This site on a type II secretion system protein from Thermus thermophilus poses an awkward chemical problem. Its strands and loops are rich in glycine, alanine, serine and threonine, so a binder finds few large hydrophobic side chains to bury and must contend with exposed backbone and charged arginines.

Target sequence: MYDPLSDAVSRTEGYLKQVRAKAMATTSAYRVSVNGNRLEAAYAGTCRSPSFTPDPALQMELPQGVSAALTPGGAALCFTSRGLLMLLNGGSYTGEPILTLRDTPGRSKALKLLLGGGVVRQ

The binder is an antibody Fv with a heavy chain (HC) and a light chain (LC), starting from: VH: EVQLVESGGGLVQPKGSLKLSCAASGFTFRYYNMNWVRQAPGKGLEWVARITSKSDDYVTYYADSVKDRFTISRDDSQSMLYLQMNNLKTEDTAMYYCVRALSDYWGQGTSVTVSS VL: DIQMTQSPASLSASVGETVTITCRASGNITGFLAWFQQKQGKSPQLLVYNAATLKDGVPSRFSGSGSGTQYSLKINSLQPEDFGSYYCQHDDESSQTFGGGTKLEIK

Modelled complex:
């Protein structure tokens, strides 16, 4: 049976690795923003840039019925040109960010984002 | 069309028991996590309990205010959600709503009054 | 253990006005924040989920926004049918937490 939530977890892992790899290959910072059912990437010179340019090649829609959100809410991920992770708009949050995927029936799965740039299923 | 129909509310004395039911239709009930949410007269919304789907092993969660007194359960073959309420207190007086998954669908509620 | 503090508790406004209702979390939450409308004598209805996504069929005069611990519901150009109570909700795996509510009354 097709499981959109498991598919979404796999696609999201692959997507994050792809964005991280592009940040390193282009010597650029890449920001990933979570917009409900989409992950969107944009680049800049550094993660601290006041503005980012969207990268249309790195937009990913989640499977139908699946949405994603970060802990902390409203934050964004930023991969440095060396592939390290910075958290943008995280406020006072000090832990590793968590990306939670959730389907319409209410089941969830989570990915922890490591500061070294890796992704771990929880 | 998704429908959630609660029943079993009524007047009960403190320390009494009551069992609420919710009949679900219009969707594949067994796939969905389900919740009970209550609202005391003139007050706000308070989450009561959750039971997950079979694929998530029917795990139950309870608000602290009802833990050890209320039991949420489900019967997937009949598409029914239940709330067994024991040792009722006057503060349990509320409209009780059956709520699907991420709160996208709500029943019309069943009224419970706990009064001496 | 997250508390959701909703403000204002009540609000009087006229048809045609724009109002904003806010919800503050006691700590950082996931972005799974929702807004509900409850009209007198009715069950709540979902308006906004995932902080900013309008449920199908909800008028575009409603919008949600926010991040971190601060979230808002904005209602542009109030209509007579918009008066009632509004609740924010944070939902996670083990629990739901509602804000205390905002009663929106006609002035």

Numbering runs sequentially along each chain, and each mutant is built on and compared with the current lead. All structures and outcomes here come from computation, with none measured by experiment.

Q: With alanine in place of HC Tyr58, serine in place of LC Thr30 and asparagine in place of LC Thr53, would the binder lose its grip?

A: Yes, its predicted grip loosens greatly. LC Thr30 only grazes target Leu70, Thr71 and Gly73, and the other two residues make no steady contact. The mutant cannot be placed reliably on the target, and these sparse contacts do not explain why.

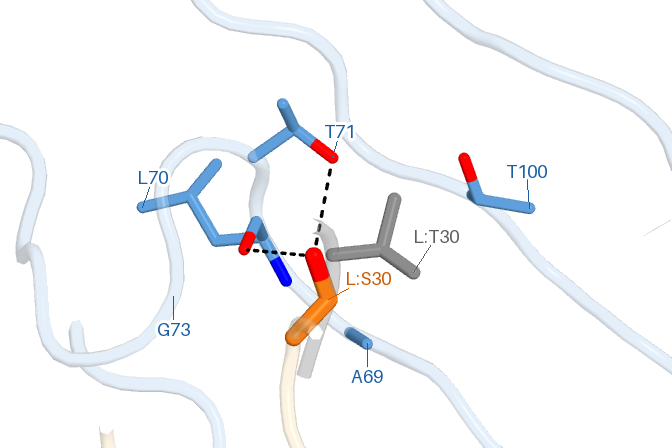
Serine in place of LC Thr30 is shown near target Leu70, Thr71 and Gly73, with the old side chain gray, the new one orange and target residues blue. These views use one predicted model apiece and draw its polar contacts as dashes; the text goes by what most predictions agree on, which may be fewer bonds.

Q: With just serine in place of LC Thr30 and asparagine in place of LC Thr53, is binding increased, decreased or unchanged?

A: Sharply decreased, by prediction. Again no dependable binding arrangement emerges. HC Tyr58 is intact, so the LC swaps are enough to cause the loss.

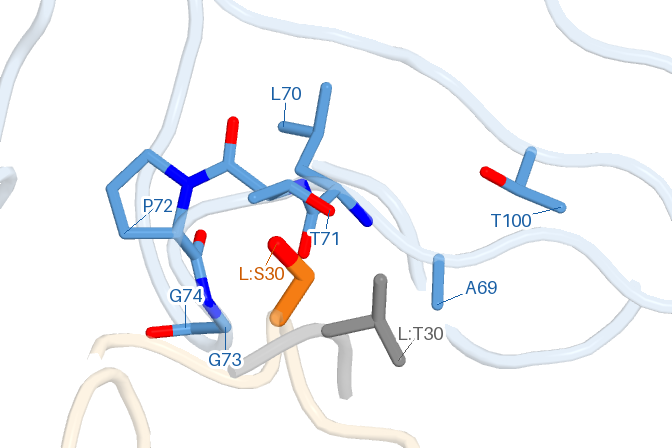
Serine in place of LC Thr30 is overlaid on the earlier pose beside target Leu70, Thr71 and Gly73.

Q: Lysine in place of HC Arg100 and glutamine in place of LC Phe32: good idea or bad?

A: Bad idea; predicted binding drops steeply. HC Arg100 only brushes target Thr104, whereas LC Phe32, in CDR-L1, lies against target Ala68, Ala69, Thr100 and Arg102. A polar amide may cover that patch poorly, but the mutant's placement is uncertain and neither swap is tested alone.

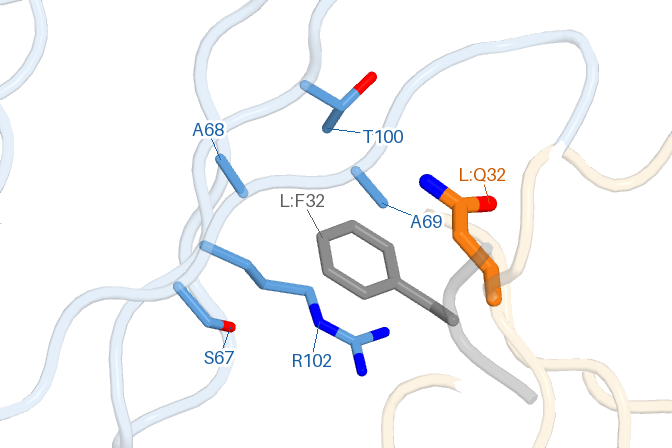
Glutamine in place of LC Phe32 is overlaid on the earlier pose beside target Ala68, Ala69, Thr100 and Arg102.

Q: In which direction does serine in place of LC Thr30, alone, shift affinity?

A: Downward; predicted affinity falls a long way. Serine keeps the hydroxyl but lacks threonine's methyl group, and the mutant finds no convincing position on the target. Since the original contacts are faint, an effect on the shape of CDR-L1 in this sequence is one possibility.

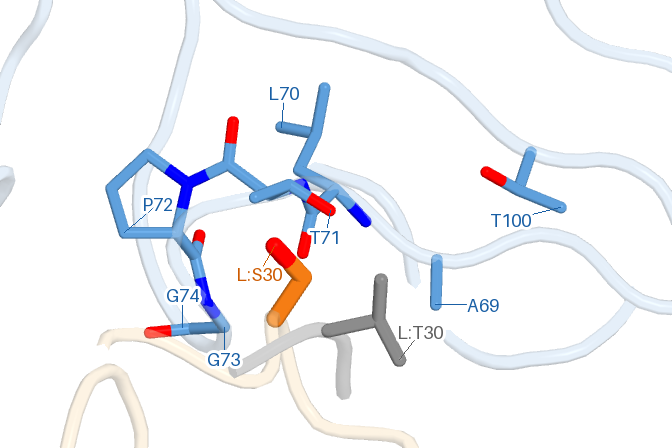
Serine in place of LC Thr30 is superimposed on the earlier pose near target Ala69 through Gly74.

Q: With serine in place of both LC Asn28 and LC Thr30, plus asparagine in place of LC Thr53, would the binder lose its grip?

A: No, its predicted grip tightens, and this mutant becomes the current lead. LC Ser28 rests on target Tyr93 as the asparagine does, LC Ser30 keeps threonine's faint contacts, and LC Asn53 just reaches target Gly36. Only LC Ser28 separates this from the second mutant, so it earns the credit in this background. The contacts do not explain the rescue, though LC positions 28 and 30 may shape their loop jointly.

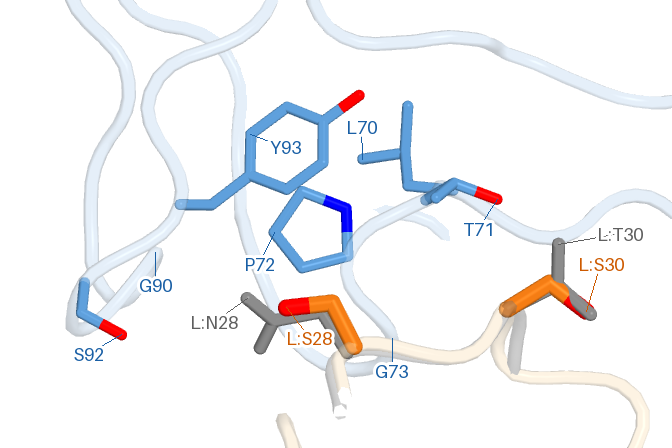
Serines in place of LC Asn28 and Thr30 appear with target Leu70, Thr71, Gly73 and Tyr93.

Q: With arginine in place of HC Tyr32 and leucine in place of LC Phe32, is binding increased, decreased or unchanged?

A: Greatly decreased, as modelled. In the current lead, HC Tyr32 covers target Thr104 and Pro105, while LC Phe32 covers the strands around target Ala69 and Thr100. The mutant has no trustworthy placement. Losing flat aromatic surface is a plausible cause, but the blame cannot be divided.

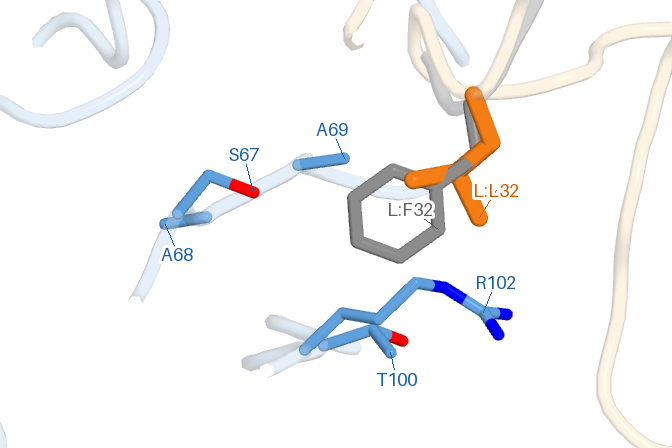
Leucine in place of LC Phe32 appears with target Ala68, Ala69, Thr100 and Arg102.

Q: Tyrosine in place of HC Ser55, glutamine in place of HC Leu102 and tryptophan in place of LC Asp91: good idea or bad?

A: Bad idea; computed affinity drops heavily. HC position 55 skims target Arg107 either way. HC Gln102 trades leucine's packing on target Arg102, Thr104 and Gly106 for a hydrogen bond to the backbone of target Asp103. LC Trp91 leans on target Arg102 but cannot form aspartate's salt bridge. Depriving that arginine of both its counter-charge and its leucine neighbour probably outweighs the gains.

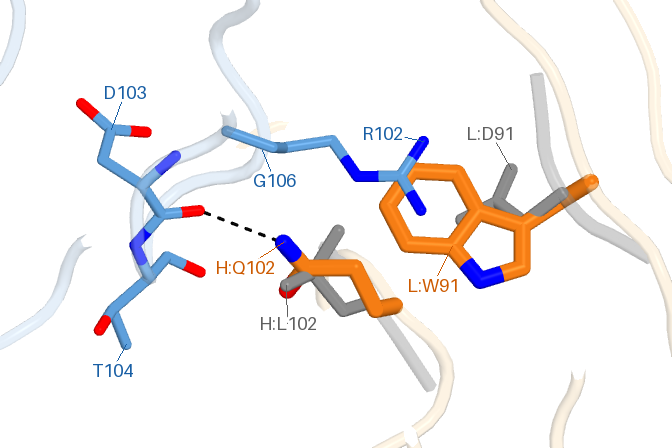
Glutamine in place of HC Leu102 and tryptophan in place of LC Asp91 appear with target Arg102, Asp103, Thr104 and Gly106.

Q: In which direction does threonine in place of LC Ala51 shift affinity?

A: Upward; affinity is predicted to rise, and the swap joins the current lead. Neither residue at this CDR-L2 position steadily touches the target, but LC Ser30 now settles against target Thr71. The larger, branched threonine may help indirectly by nudging CDR-L1.

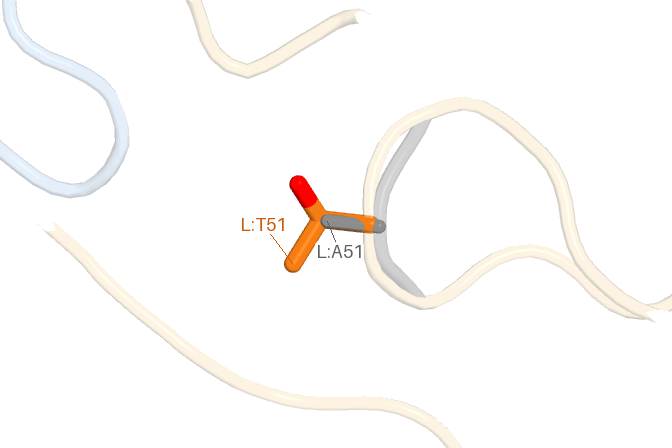
Threonine in place of LC Ala51 is shown with no target residue near enough to draw.

Q: With phenylalanine in place of HC Leu102 and proline in place of LC Gly31, would the binder lose its grip?

A: Yes, its modelled grip loosens severely. LC Gly31 makes a backbone hydrogen bond with target Leu70, while proline, rigid and lacking an amide hydrogen, merely rests on target Ala69. HC Phe102 still meets target Arg102 and Thr104 but exchanges Gly106 for Asp103.

The whole binder shifts. HC Tyr32 leaves target Pro105, and HC Asn33 loses its backbone pairing with that proline and its bond to target Gly106. A different hydrogen bond to target Pro105 and new LC packing on target Ala69 and Ser108 apparently fail to compensate.

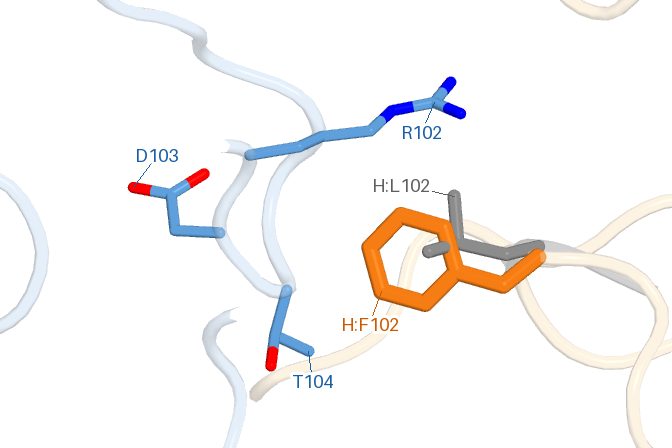
Phenylalanine in place of HC Leu102 appears with target Arg102, Asp103 and Thr104, the old binder laid onto the new pose.

Q: With lysine in place of HC Thr52 and histidine in place of LC Tyr49, is binding increased, decreased or unchanged?

A: Increased, by prediction, and both swaps enter the current lead. Neither the CDR-H2 position nor the LC framework position holds a steady target contact, before or after. HC Asn33 and Asp56 even stop packing against target Gly106 and Arg107, respectively, so the contacts leave this gain unexplained.

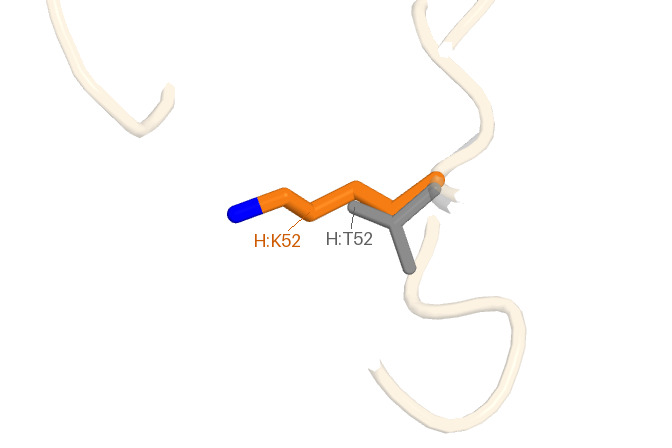
Lysine in place of HC Thr52 is shown with no target residue within drawing range.

Q: Lysine in place of LC Gly31: good idea or bad?

A: Bad idea; expected binding drops sharply. Lysine touches target Gly73, but the backbone bond with target Leu70 disappears. LC Ser28 and LC Ser67 also lift off target Tyr93 and Gly74, although LC Asn50 gains a hydrogen bond to target Arg102. Together with the proline mutant, this suggests that glycine's smallness or flexibility lets the backbones meet.

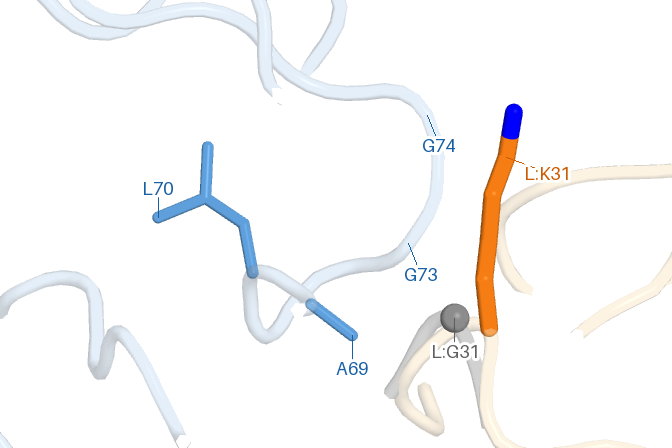
Lysine in place of LC Gly31 appears with target Ala69, Leu70, Gly73 and Gly74.

Q: In which direction does glutamine in place of LC Ser28 shift affinity?

A: Neither; predicted affinity is about the same, and the current lead keeps serine. Both side chains lie against target Tyr93, so glutamine's extra length seems to add little.

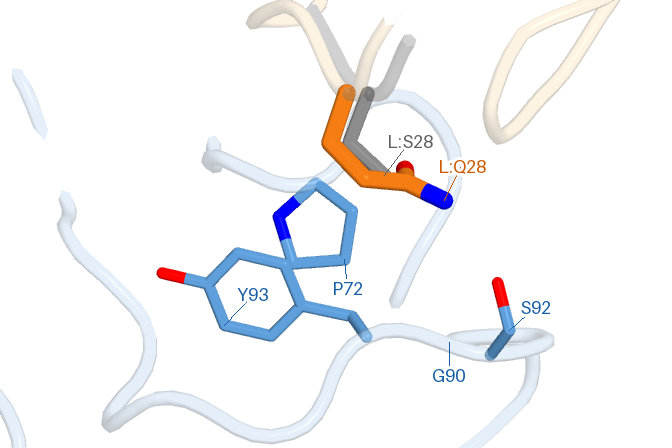
Glutamine in place of LC Ser28 appears with target Pro72, Ser92 and Tyr93.

Q: With tyrosine in place of HC Leu102 and methionine in place of LC Asn50, would the binder lose its grip?

A: Yes, its predicted grip loosens. HC Tyr102 retains the packing on target Arg102 and Gly106 and adds a hydrogen bond to the latter's backbone, while HC Asn33 regains its packing there. However, LC Met50 replaces a hydrogen bond to target Ser67 with simple contact against that serine and target Gly36, and LC Asp91 loses its salt bridge. Those polar losses may dominate.

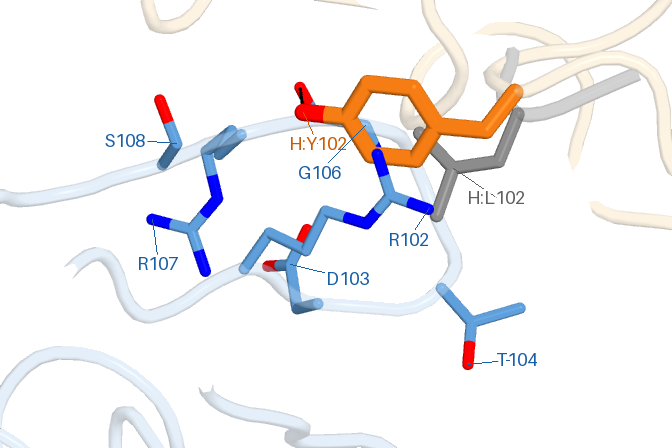
Tyrosine in place of HC Leu102 appears with target Arg102, Thr104 and Gly106.

Q: With aspartate in place of LC Glu93, is binding increased, decreased or unchanged?

A: Essentially unchanged, as computed, so the current lead keeps glutamate. Either carboxylate at this CDR-L3 position hydrogen-bonds to target Ser108. A backbone hydrogen bond gained between LC Asp91 and target Arg102 brings no evident benefit.

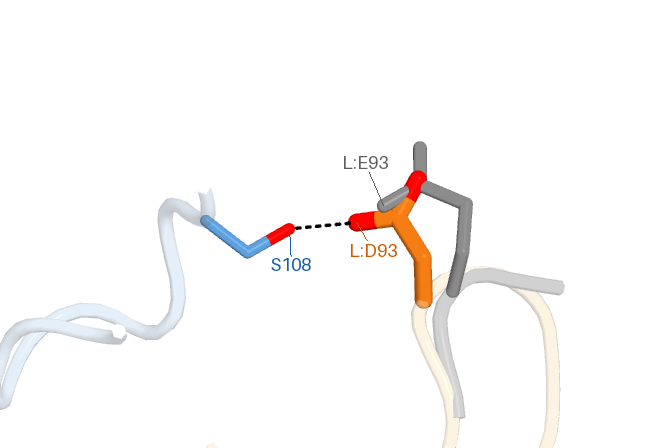
Aspartate in place of LC Glu93 appears with target Ser108.

Q: Aspartate in place of HC Tyr32 and arginine in place of LC Ser28: good idea or bad?

A: Bad idea; predicted binding falls steeply. LC Arg28 still meets target Tyr93. HC Asp32 keeps contact with target Pro105 but loses Thr104, and HC Leu102 comes away from target Gly106. A short, charged side chain is probably a poor substitute for the ring, though the arginine may contribute too.

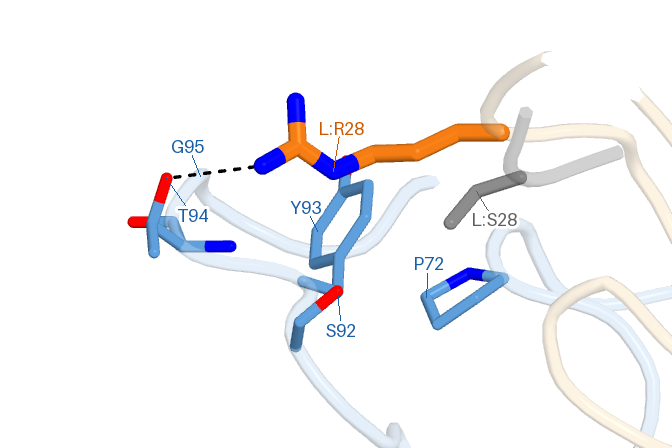
Arginine in place of LC Ser28 appears with target Pro72, Ser92 and Tyr93.

The best design overall is the tenth mutant, carrying HC Lys52 with LC Ser28, Ser30, His49, Thr51 and Asn53. It is predicted to bind far better than the starting design, with a confidently modelled interface.

Final sequence: VH: EVQLVESGGGLVQPKGSLKLSCAASGFTFRYYNMNWVRQAPGKGLEWVARIKSKSDDYVTYYADSVKDRFTISRDDSQSMLYLQMNNLKTEDTAMYYCVRALSDYWGQGTSVTVSS VL: DIQMTQSPASLSASVGETVTITCRASGSISGFLAWFQQKQGKSPQLLVHNTANLKDGVPSRFSGSGSGTQYSLKINSLQPEDFGSYYCQHDDESSQTFGGGTKLEIK

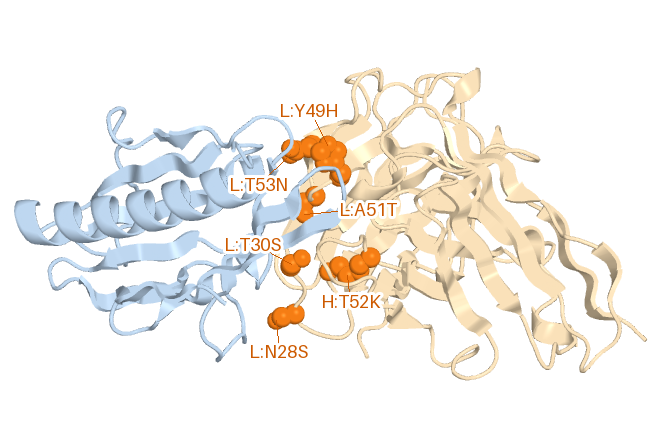
The final complex shows the target in pale blue and the binder in pale orange, with side chains that differ from the start as orange spheres.

For this target, the predictions favor backbone pairing: LC Gly31 with target Leu70, LC Ile29 and Gly68 with target Gly73, and HC Asn33 with target Pro105. They also favor aromatic rings at position 32 of both chains, leucine at HC 102 and aspartate at LC 91 against target Arg102, and a hydrogen-bonding asparagine at LC 50, although these side-chain preferences rest on combined swaps.

The predicted gains come from the margins, with threonine at LC 51 and the pair of HC Lys52 and LC His49 helping without direct contact. Serine or glutamine suits LC 28, and either acidic residue suits LC 93. The predictions argue against replacing LC Gly31, using serine at LC 30 while LC Asn28 remains, or giving up the aromatic packing or the salt bridge to target Arg102.